Researcher: The target is a hydrogenase maturation protease from Bacillota, possibly a single domain of it: MKRIMVLGIGNLLMQDDGVGVHVIRMLEKLDLPPEVELVDGGTNSYDLLDFFSRADICIVVDAMQGGGVPGTIYRAPLEELGLTPDTNIVSLHEISFADAVYMLKLEGYDPQVIVYGVEPERVGLGIELTPCLARQVPRIVELIQQDIAEMLS

The starting minibinder is: DDDDEDTPDGKKRKMKKIQLVFSVFMLIKFIYIFFKSKDKKLRLEAVAHILELIIRIPELIEELGLNDKSFIKVLKKRGKKMLDYQIKQMEKIQ

Predicted starting complex, target first:
């Protein structure tokens, strides 16, 4: 049985940096296939190695600065992203999860990782997404459901 | 060195060794980021991660029951591949 993980990362207390967690919270309300595990990863990727080691496919949702307008949705395999302090990251947790996945690959695990990045409008103290990003959460959820359906067909 | 990595207990112990090596590497990486970054927010975030790892690494060492020699052995065995990867990735960055 193919094991699919959907992992939301980011800081729920930092407005749009929490978008991944908000996506997970919406997915939790849906009736998803039993192959799917939903994980609220927060900002601490150091303890997520066990989750990554159990998944065949991992879909990660996170805020990402890709140079688009706020609310732009990016979708790419992890290996196509150049996550460095100077580029596509909103915070250092993106670097941590990328390196965690690579460490696992070195140890013989082979998860396939797809990243949904969402361009933030505002990152600062606050538990609510900006209206711009809040509107994008249902769209991301729909895209993830389409991915899950394709991965299971 | 890792007698029964295929048993459930052996798989858990292997994962803790991987977590230990990863944590040590990330500590070094966040220290590097702290000194190289000009972004105050990233520097403060790096400090938070550094402090977290300073706490977590001794916990992992204790959970694994490692002494100084066995700790170094774990780092040598599993850390070289991660270092080689980071060197290769940095070569890709202009």
């Amino acid at each position: 049985m193919k094991r699919i993980m959907v992992l939301g990362i980011g800081n729920l207390l930092m407005q749009d940096d929490g978008v991944g967690v908000h996506v997970i919270r919406m997915l939790e309300k849906l009736d998803l296939p039993p192959e799917v595990e939903l994980v609220d990863g927060g900002t601490n990727s150091y303890d997520l190695l066990d989750f990554f080691s159990r998944a065949d496919i991992c879909i990660v949702v996170d805020a990402m600065q890709g140079g688009g307008v706020p609310g732009t949705i990016y979708r790419a395999p992890l290996e196509e992203l150049g996550l460095t302090p100077d580029t596509n990251i909103v915070s250092l947790h993106e670097i941590s999860f990328a390196d965690a996945v690579y460490m696992l690959k070195l140890e013989g695990y082979d998860p396939q990782v797809i990243v949904y990045g969402v361009e933030p409008e505002r990152v600062g103290l606050g538990i609510e997404l900006t209206p711009c990003l809040a509107r994008q959460v249902p769209r991301i959820v729909e895209l993830i459901q389409q991915d899950i359906a394709e991965m299971l067909s | 060195d890792d007698d029964d990595e295929d048993t459930p207990d052996g798989k858990k112990r292997k994962m803790k060794k991987i977590q230990l090596v990863f944590s040590v590497f990330m500590l070094i990486k966040f220290i590097y980021i702290f000194f190289k970054s000009k972004d105050k927010k990233l520097r403060l975030e790096a400090v938070a991660h550094i402090l977290e790892l300073i706490i977590r690494i001794p916990e992992l060492i204790e959970e694994l029951g490692l002494n100084d020699k066995s700790f170094i052995k774990v780092l040598k065995k599993r850390g070289k591949k991660m270092l080689d990867y980071q060197i290769k990735q940095m070569e890709k960055i202009q």

Where do they meet?

Modeller: The binder's first helix lays Phe22 and Met26 on a patch that includes target Tyr46, Leu49, Asp99 and Met103. Its second helix reaches target Tyr46 and Leu92, and its third covers Tyr102, Met103 and Leu106. Salt bridges join binder Lys29, Arg56 and Arg78 to target Asp99, Asp47 and Glu107, respectively. All structures and binding changes here are computed, with no measurement to confirm them.

Researcher: What does F25K/H49M/K81I/Y85L do to the starting design?

Modeller: It is predicted to weaken binding. In the second helix, Met49 gives up the histidine's hydrogen bond to target Tyr46 and its packing on Tyr46 and Leu92. In the third, Leu85 only grazes target Tyr102, where tyrosine packed, though Ile81 keeps its contact with Leu106. Position 25 has no steady contact either way. The thinner packing may matter, but no single edit can be blamed.

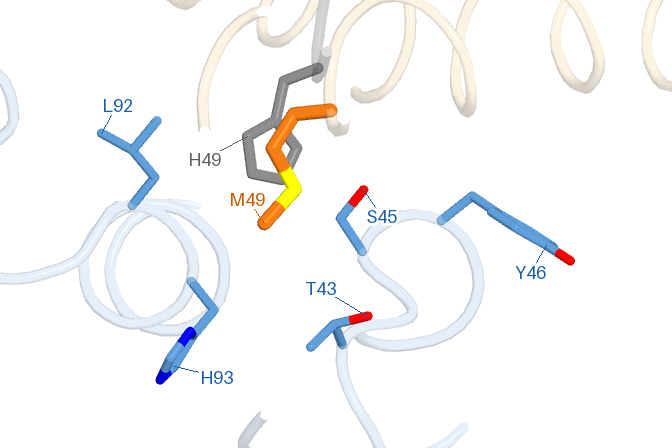
H49M is shown near target Thr43, Ser45, Tyr46 and Leu92, with the old side chain gray, the new one orange and target residues blue. Dashes in these pictures mark polar contacts in a single prediction; some don't hold up in repeat predictions, and the text doesn't count them.

Researcher: And F30I, in the first helix?

Modeller: This edit is expected to reduce affinity. Binder Phe30 rests against both Tyr46 and Leu92 of the target, whereas isoleucine just brushes Leu92. The shorter, branched side chain probably lacks the ring's reach. Binder Lys14 gains a hydrogen bond to the backbone of target Glu107, but the starting design remains the incumbent, the best so far.

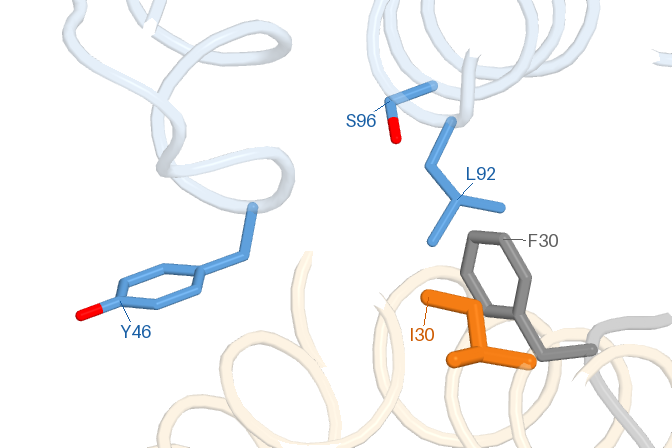
F30I is shown with target Tyr46, Leu92 and Ser96.

Researcher: What about R78K, in the third helix?

Modeller: The variant is predicted to bind more weakly. Lysine keeps the salt bridge to target Glu107 and adds packing on Met103 and Glu107, so the contacts do not explain the result. Arginine's broad guanidinium group may pair better with the carboxylate.

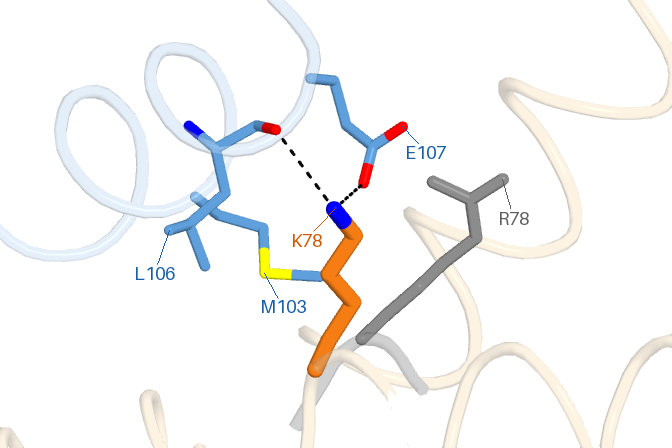
R78K is shown with target Met103, Leu106 and Glu107.

Researcher: How does F25I fare?

Modeller: It is predicted to strengthen binding, and it becomes the incumbent. Neither side chain at this first-helix position touches the target steadily, and the only other change is that binder Lys29 stops packing on target Ile95. The contacts offer no explanation, though an effect on the binder's own packing is possible.

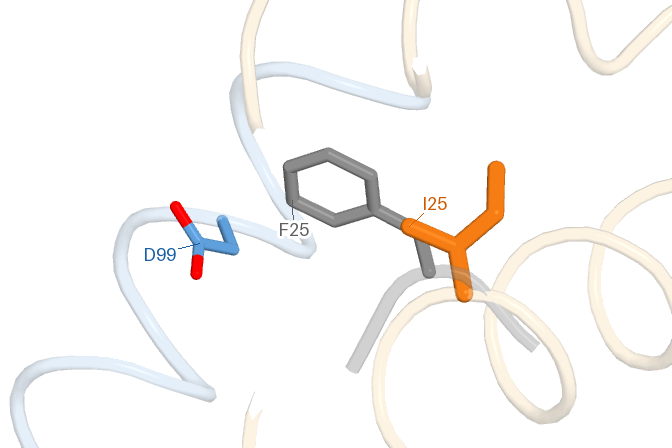
F25I is shown near target Asp99.

Researcher: With Ile25 in place, what comes of K14P/K29E/E45D/R78E?

Modeller: This step is predicted to be severely damaging, and the binder can no longer be placed reliably on the target. Binder Lys29 and Arg78 paired with target Asp99 and Glu107, so glutamates would set like charges against each other. Asp45 shortens a side chain that hydrogen-bonded to the target's Leu92 backbone, and Pro14 could disrupt the first helix. Any of these may contribute.

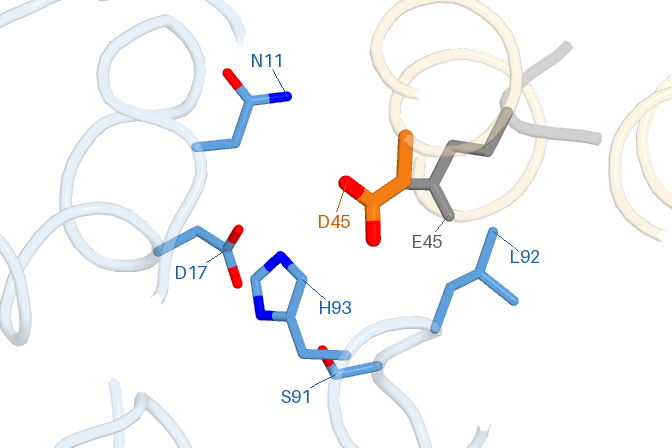
E45D is shown with target Ser91, Leu92 and His93.

Researcher: What happens with F22S?

Modeller: Binding is predicted to weaken drastically, again with no trustworthy bound arrangement. In the incumbent, Phe22 extends from the first helix to target Tyr46, Leu49, Asp99, Ala100 and Met103. A small, polar serine would leave that largely hydrophobic space unfilled, which suggests the ring is an anchor.

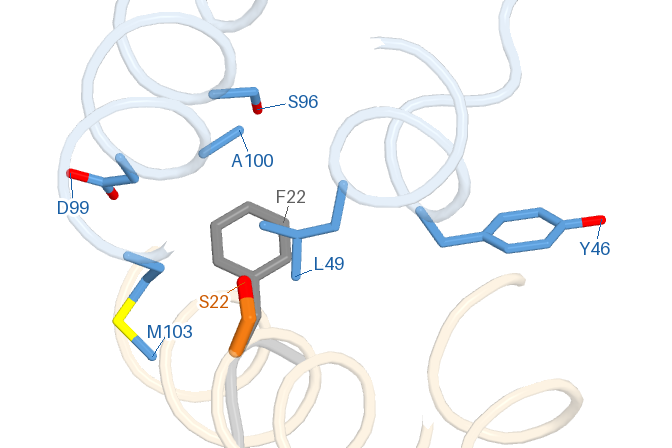
F22S is shown with target Tyr46, Leu49, Asp99, Ala100 and Met103.

Researcher: And M82F?

Modeller: That edit is expected to enhance affinity, so it joins Ile25 in the incumbent. From the third helix, phenylalanine meets the same target residues as methionine: Asp99, Tyr102, Met103 and Leu106. A rigid, flat ring may fit that surface more snugly than a flexible chain. Elsewhere, binder Arg56 trades its salt bridge with target Asp47 for packing on Tyr46.

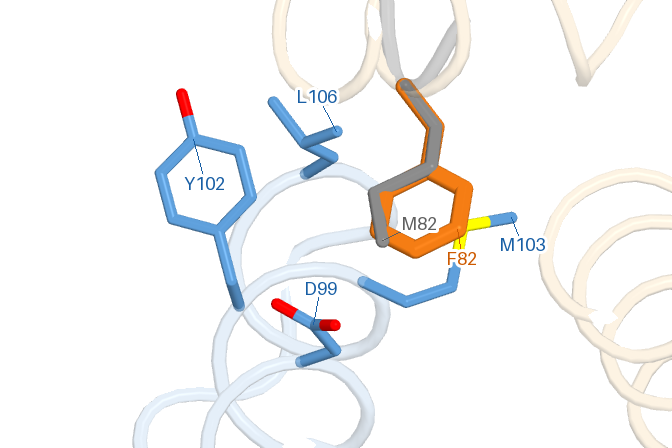
M82F is shown with target Asp99, Tyr102, Met103 and Leu106.

Researcher: What does K14R/Q19M/H49D/F82M do?

Modeller: It is predicted to weaken binding greatly. Binder Arg14 gains a salt bridge to target Glu107, but Met19 cannot make the glutamine's hydrogen bond to the target's Tyr46 backbone. Asp49 hardly reaches target Leu92 and brings negative charge toward an acidic site. Met82 undoes the earlier edit and loses target Leu106. Their separate shares are unknown.

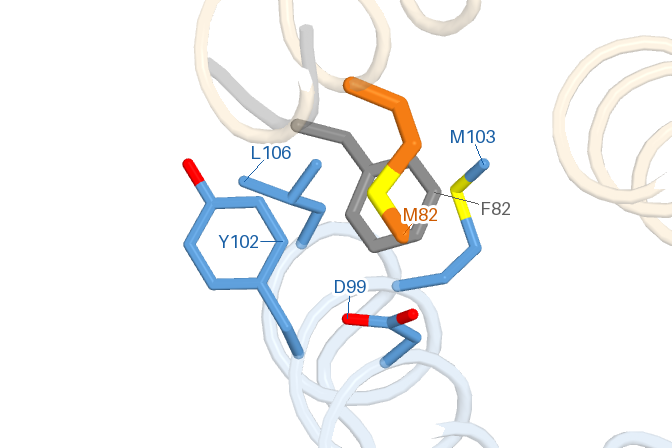
F82M is shown with target Asp99, Tyr102, Met103 and Leu106.

Researcher: What about H49Q?

Modeller: It is predicted to be tolerated, leaving binding about the same. The histidine packs on target Leu92, while glutamine hydrogen-bonds to the backbone of Thr43 and Ser45 and to the Ser45 side chain. An amide suits that polar loop, but the new bonds may only offset the lost packing and the cost of displacing water. The incumbent stands.

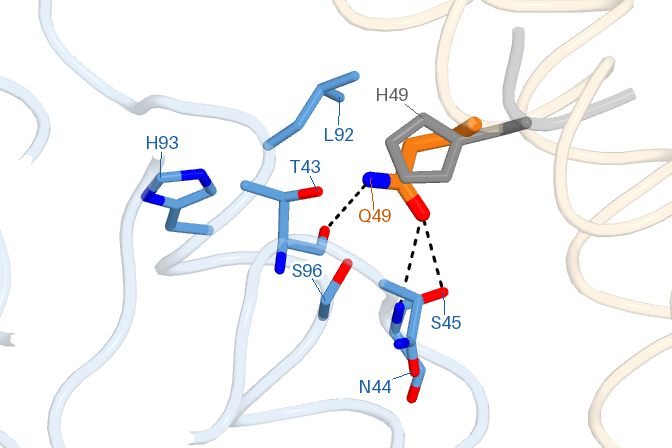
H49Q is shown with target Thr43, Asn44, Ser45 and Leu92.

Researcher: How does F82W compare?

Modeller: Tryptophan is expected to reduce affinity sharply. It touches the same target residues as phenylalanine, and the shifts elsewhere include added packing, so the contacts do not account for the drop. The double ring may be too bulky to sit comfortably. Of the side chains tried here, the predictions prefer phenylalanine.

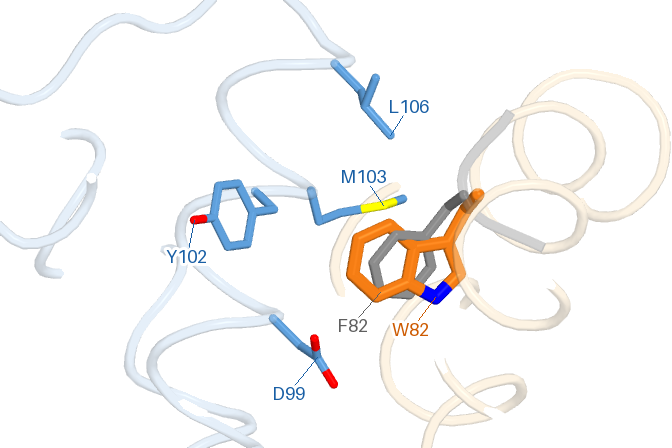
F82W is shown with target Asp99, Tyr102, Met103 and Leu106.

Researcher: And F22I?

Modeller: This variant is predicted to bind much more weakly. Isoleucine keeps target Leu49 and Met103 but loses Asp99 and Ala100, and the binder's neighbouring Ile18 and Val21 come away from Met103. Taken with the serine result, this suggests that the position needs the ring's size and shape as well as hydrophobicity.

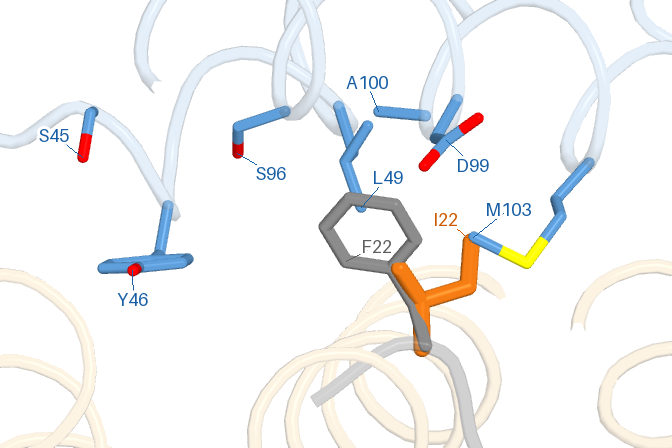
F22I is shown with target Leu49, Asp99, Ala100 and Met103.

Researcher: What does Q19K do in the first helix?

Modeller: Predicted binding is essentially unchanged, and the edit is not kept. Glutamine hydrogen-bonds to the target's Tyr46 backbone and packs on Leu49. Lysine packs on Tyr46, Leu49 and Asp50 and forms a salt bridge with Asp50. The charge suits this acidic edge, but exchanging one polar interaction for another seems to be an even trade.

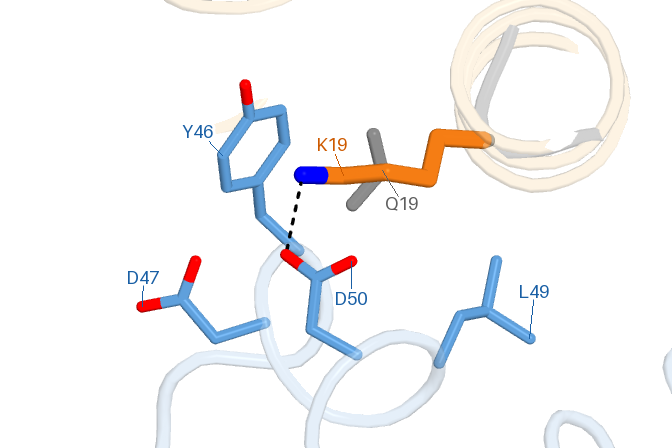
Q19K is shown with target Tyr46, Asp47, Leu49 and Asp50.

Researcher: What about Q19K/S23N/S37K/H49Q?

Modeller: The combination is predicted to be advantageous, and all its edits enter the incumbent. Binder Lys19 now bridges to both Asp47 and Asp50 of the target. Asn23, replacing a serine that scarcely met target Tyr46, packs on it and supplies the backbone hydrogen bond that Gln19 used to make. Gln49 bonds to target Thr43 and Ser45 and packs on Asn44, while Lys37, in a binder loop, has no steady contact. Since Q19K and H49Q were each neutral alone, the gain may come from the other edits or from cooperation among them.

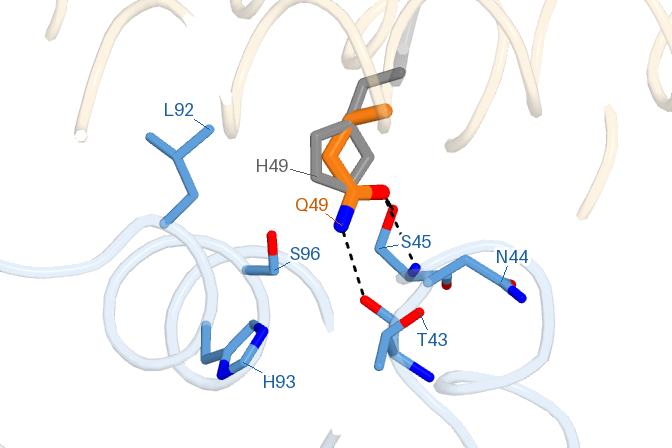
H49Q is shown with target Thr43, Asn44, Ser45 and Leu92.

Researcher: From there, what follows from K14R/Q49H/E52Q/L83K?

Modeller: Binding is predicted to weaken substantially. Binder His49 keeps a hydrogen bond to target Ser45 and regains Leu92, but loses the glutamine's backbone bonds. Position 52 shifts from target Asn44 to Tyr46, while binder Lys19, Leu53 and Leu60 all leave Tyr46. Arg14 gains a salt bridge and a backbone hydrogen bond with target Glu107. Lys83 has no steady target contact, though replacing leucine could unsettle the binder's fold. The cause cannot be pinned on one edit.

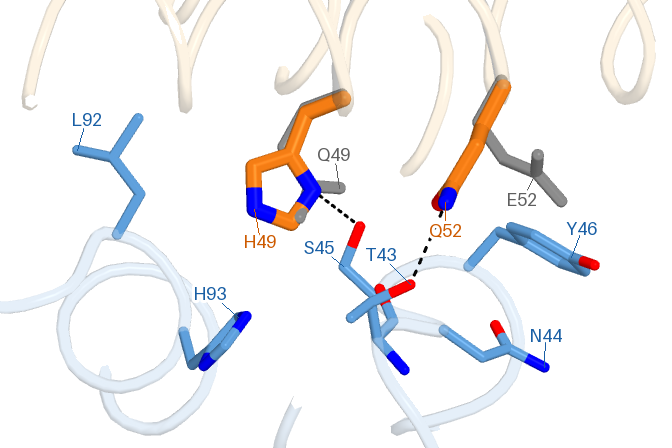
Q49H/E52Q is shown with target Thr43, Asn44, Ser45, Tyr46 and Leu92.

Researcher: How about L42I, in the second helix?

Modeller: It is predicted to be tolerated, with no real gain, so the incumbent keeps leucine. Both side chains pack on target Ile89 and Leu92, and isoleucine adds Ser91. Some hydrogen bonds rearrange elsewhere, but this loop seems to accept either branched hydrophobic shape.

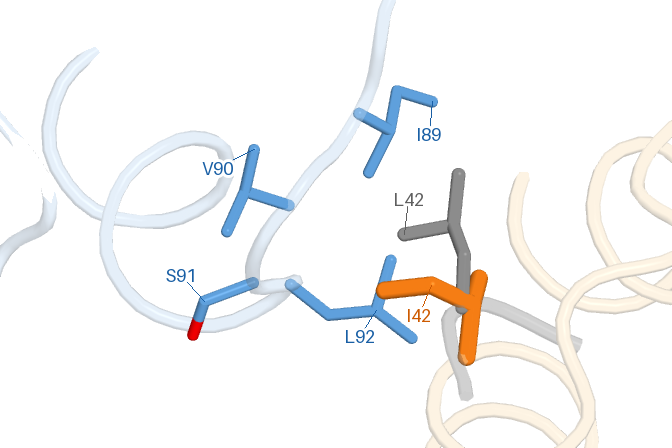
L42I is shown with target Ile89, Val90, Ser91 and Leu92.

Researcher: And F22I on the present incumbent?

Modeller: It is again predicted to be highly damaging. Isoleucine touches target Tyr46, Leu49 and Met103 but loses Asp99 and Ala100, as before. Binder Ile18 leaves target Met103, and Lys19 loses its salt bridge to Asp47. The added polar contacts apparently cannot stand in for the ring.

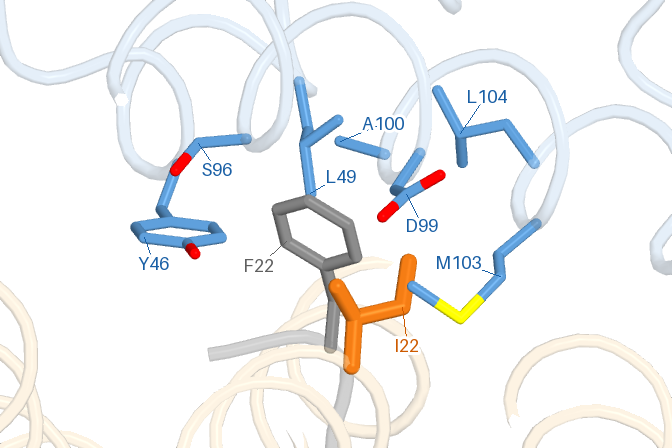
F22I is shown with target Tyr46, Leu49, Asp99, Ala100 and Met103.

Researcher: Which design comes out best overall?

Modeller: The incumbent carrying Q19K/S23N/F25I/S37K/H49Q/M82F. It is predicted to bind far more tightly than the start, with a confidently modelled interface. Its sequence is: DDDDEDTPDGKKRKMKKIKLVFNVIMLIKFIYIFFKKKDKKLRLEAVAQILELIIRIPELIEELGLNDKSFIKVLKKRGKKFLDYQIKQMEKIQ

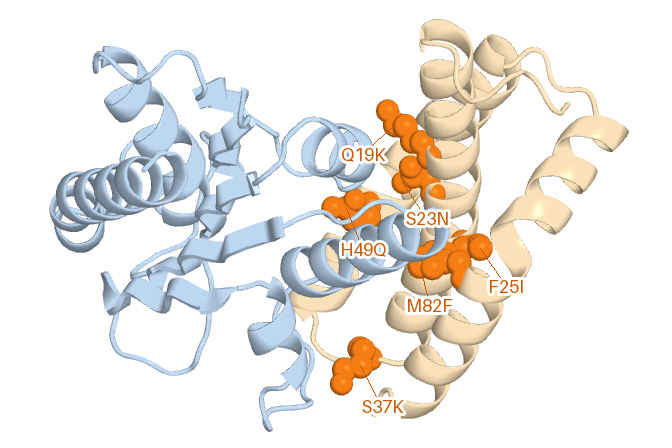
The final complex is shown with the target pale blue, the binder pale orange and side chains that differ from the start as orange spheres.

Researcher: So what does this target want from a binder?

Modeller: The predictions favor phenylalanine at binder positions 22 and 82, on either side of target Met103, and at 30, against target Leu92. Position 42 takes leucine or isoleucine, and 25 does better with isoleucine than phenylalanine, for unclear reasons.

Around that core, they favor positive charge facing the target's acids: arginine over lysine at 78 for Glu107 and, less certainly, Lys29 for Asp99. Binder Lys19, Asn23 and Gln49 suit the target's polar stretch from Thr43 to Asp50, though their predicted benefit appears only in a group that includes Lys37.

The predictions argue against shrinking the rings at 22 or 30, enlarging 82 to tryptophan and, on evidence from combined edits only, putting acidic side chains opposite the target's carboxylates. An extra contact does not in itself mean tighter predicted binding.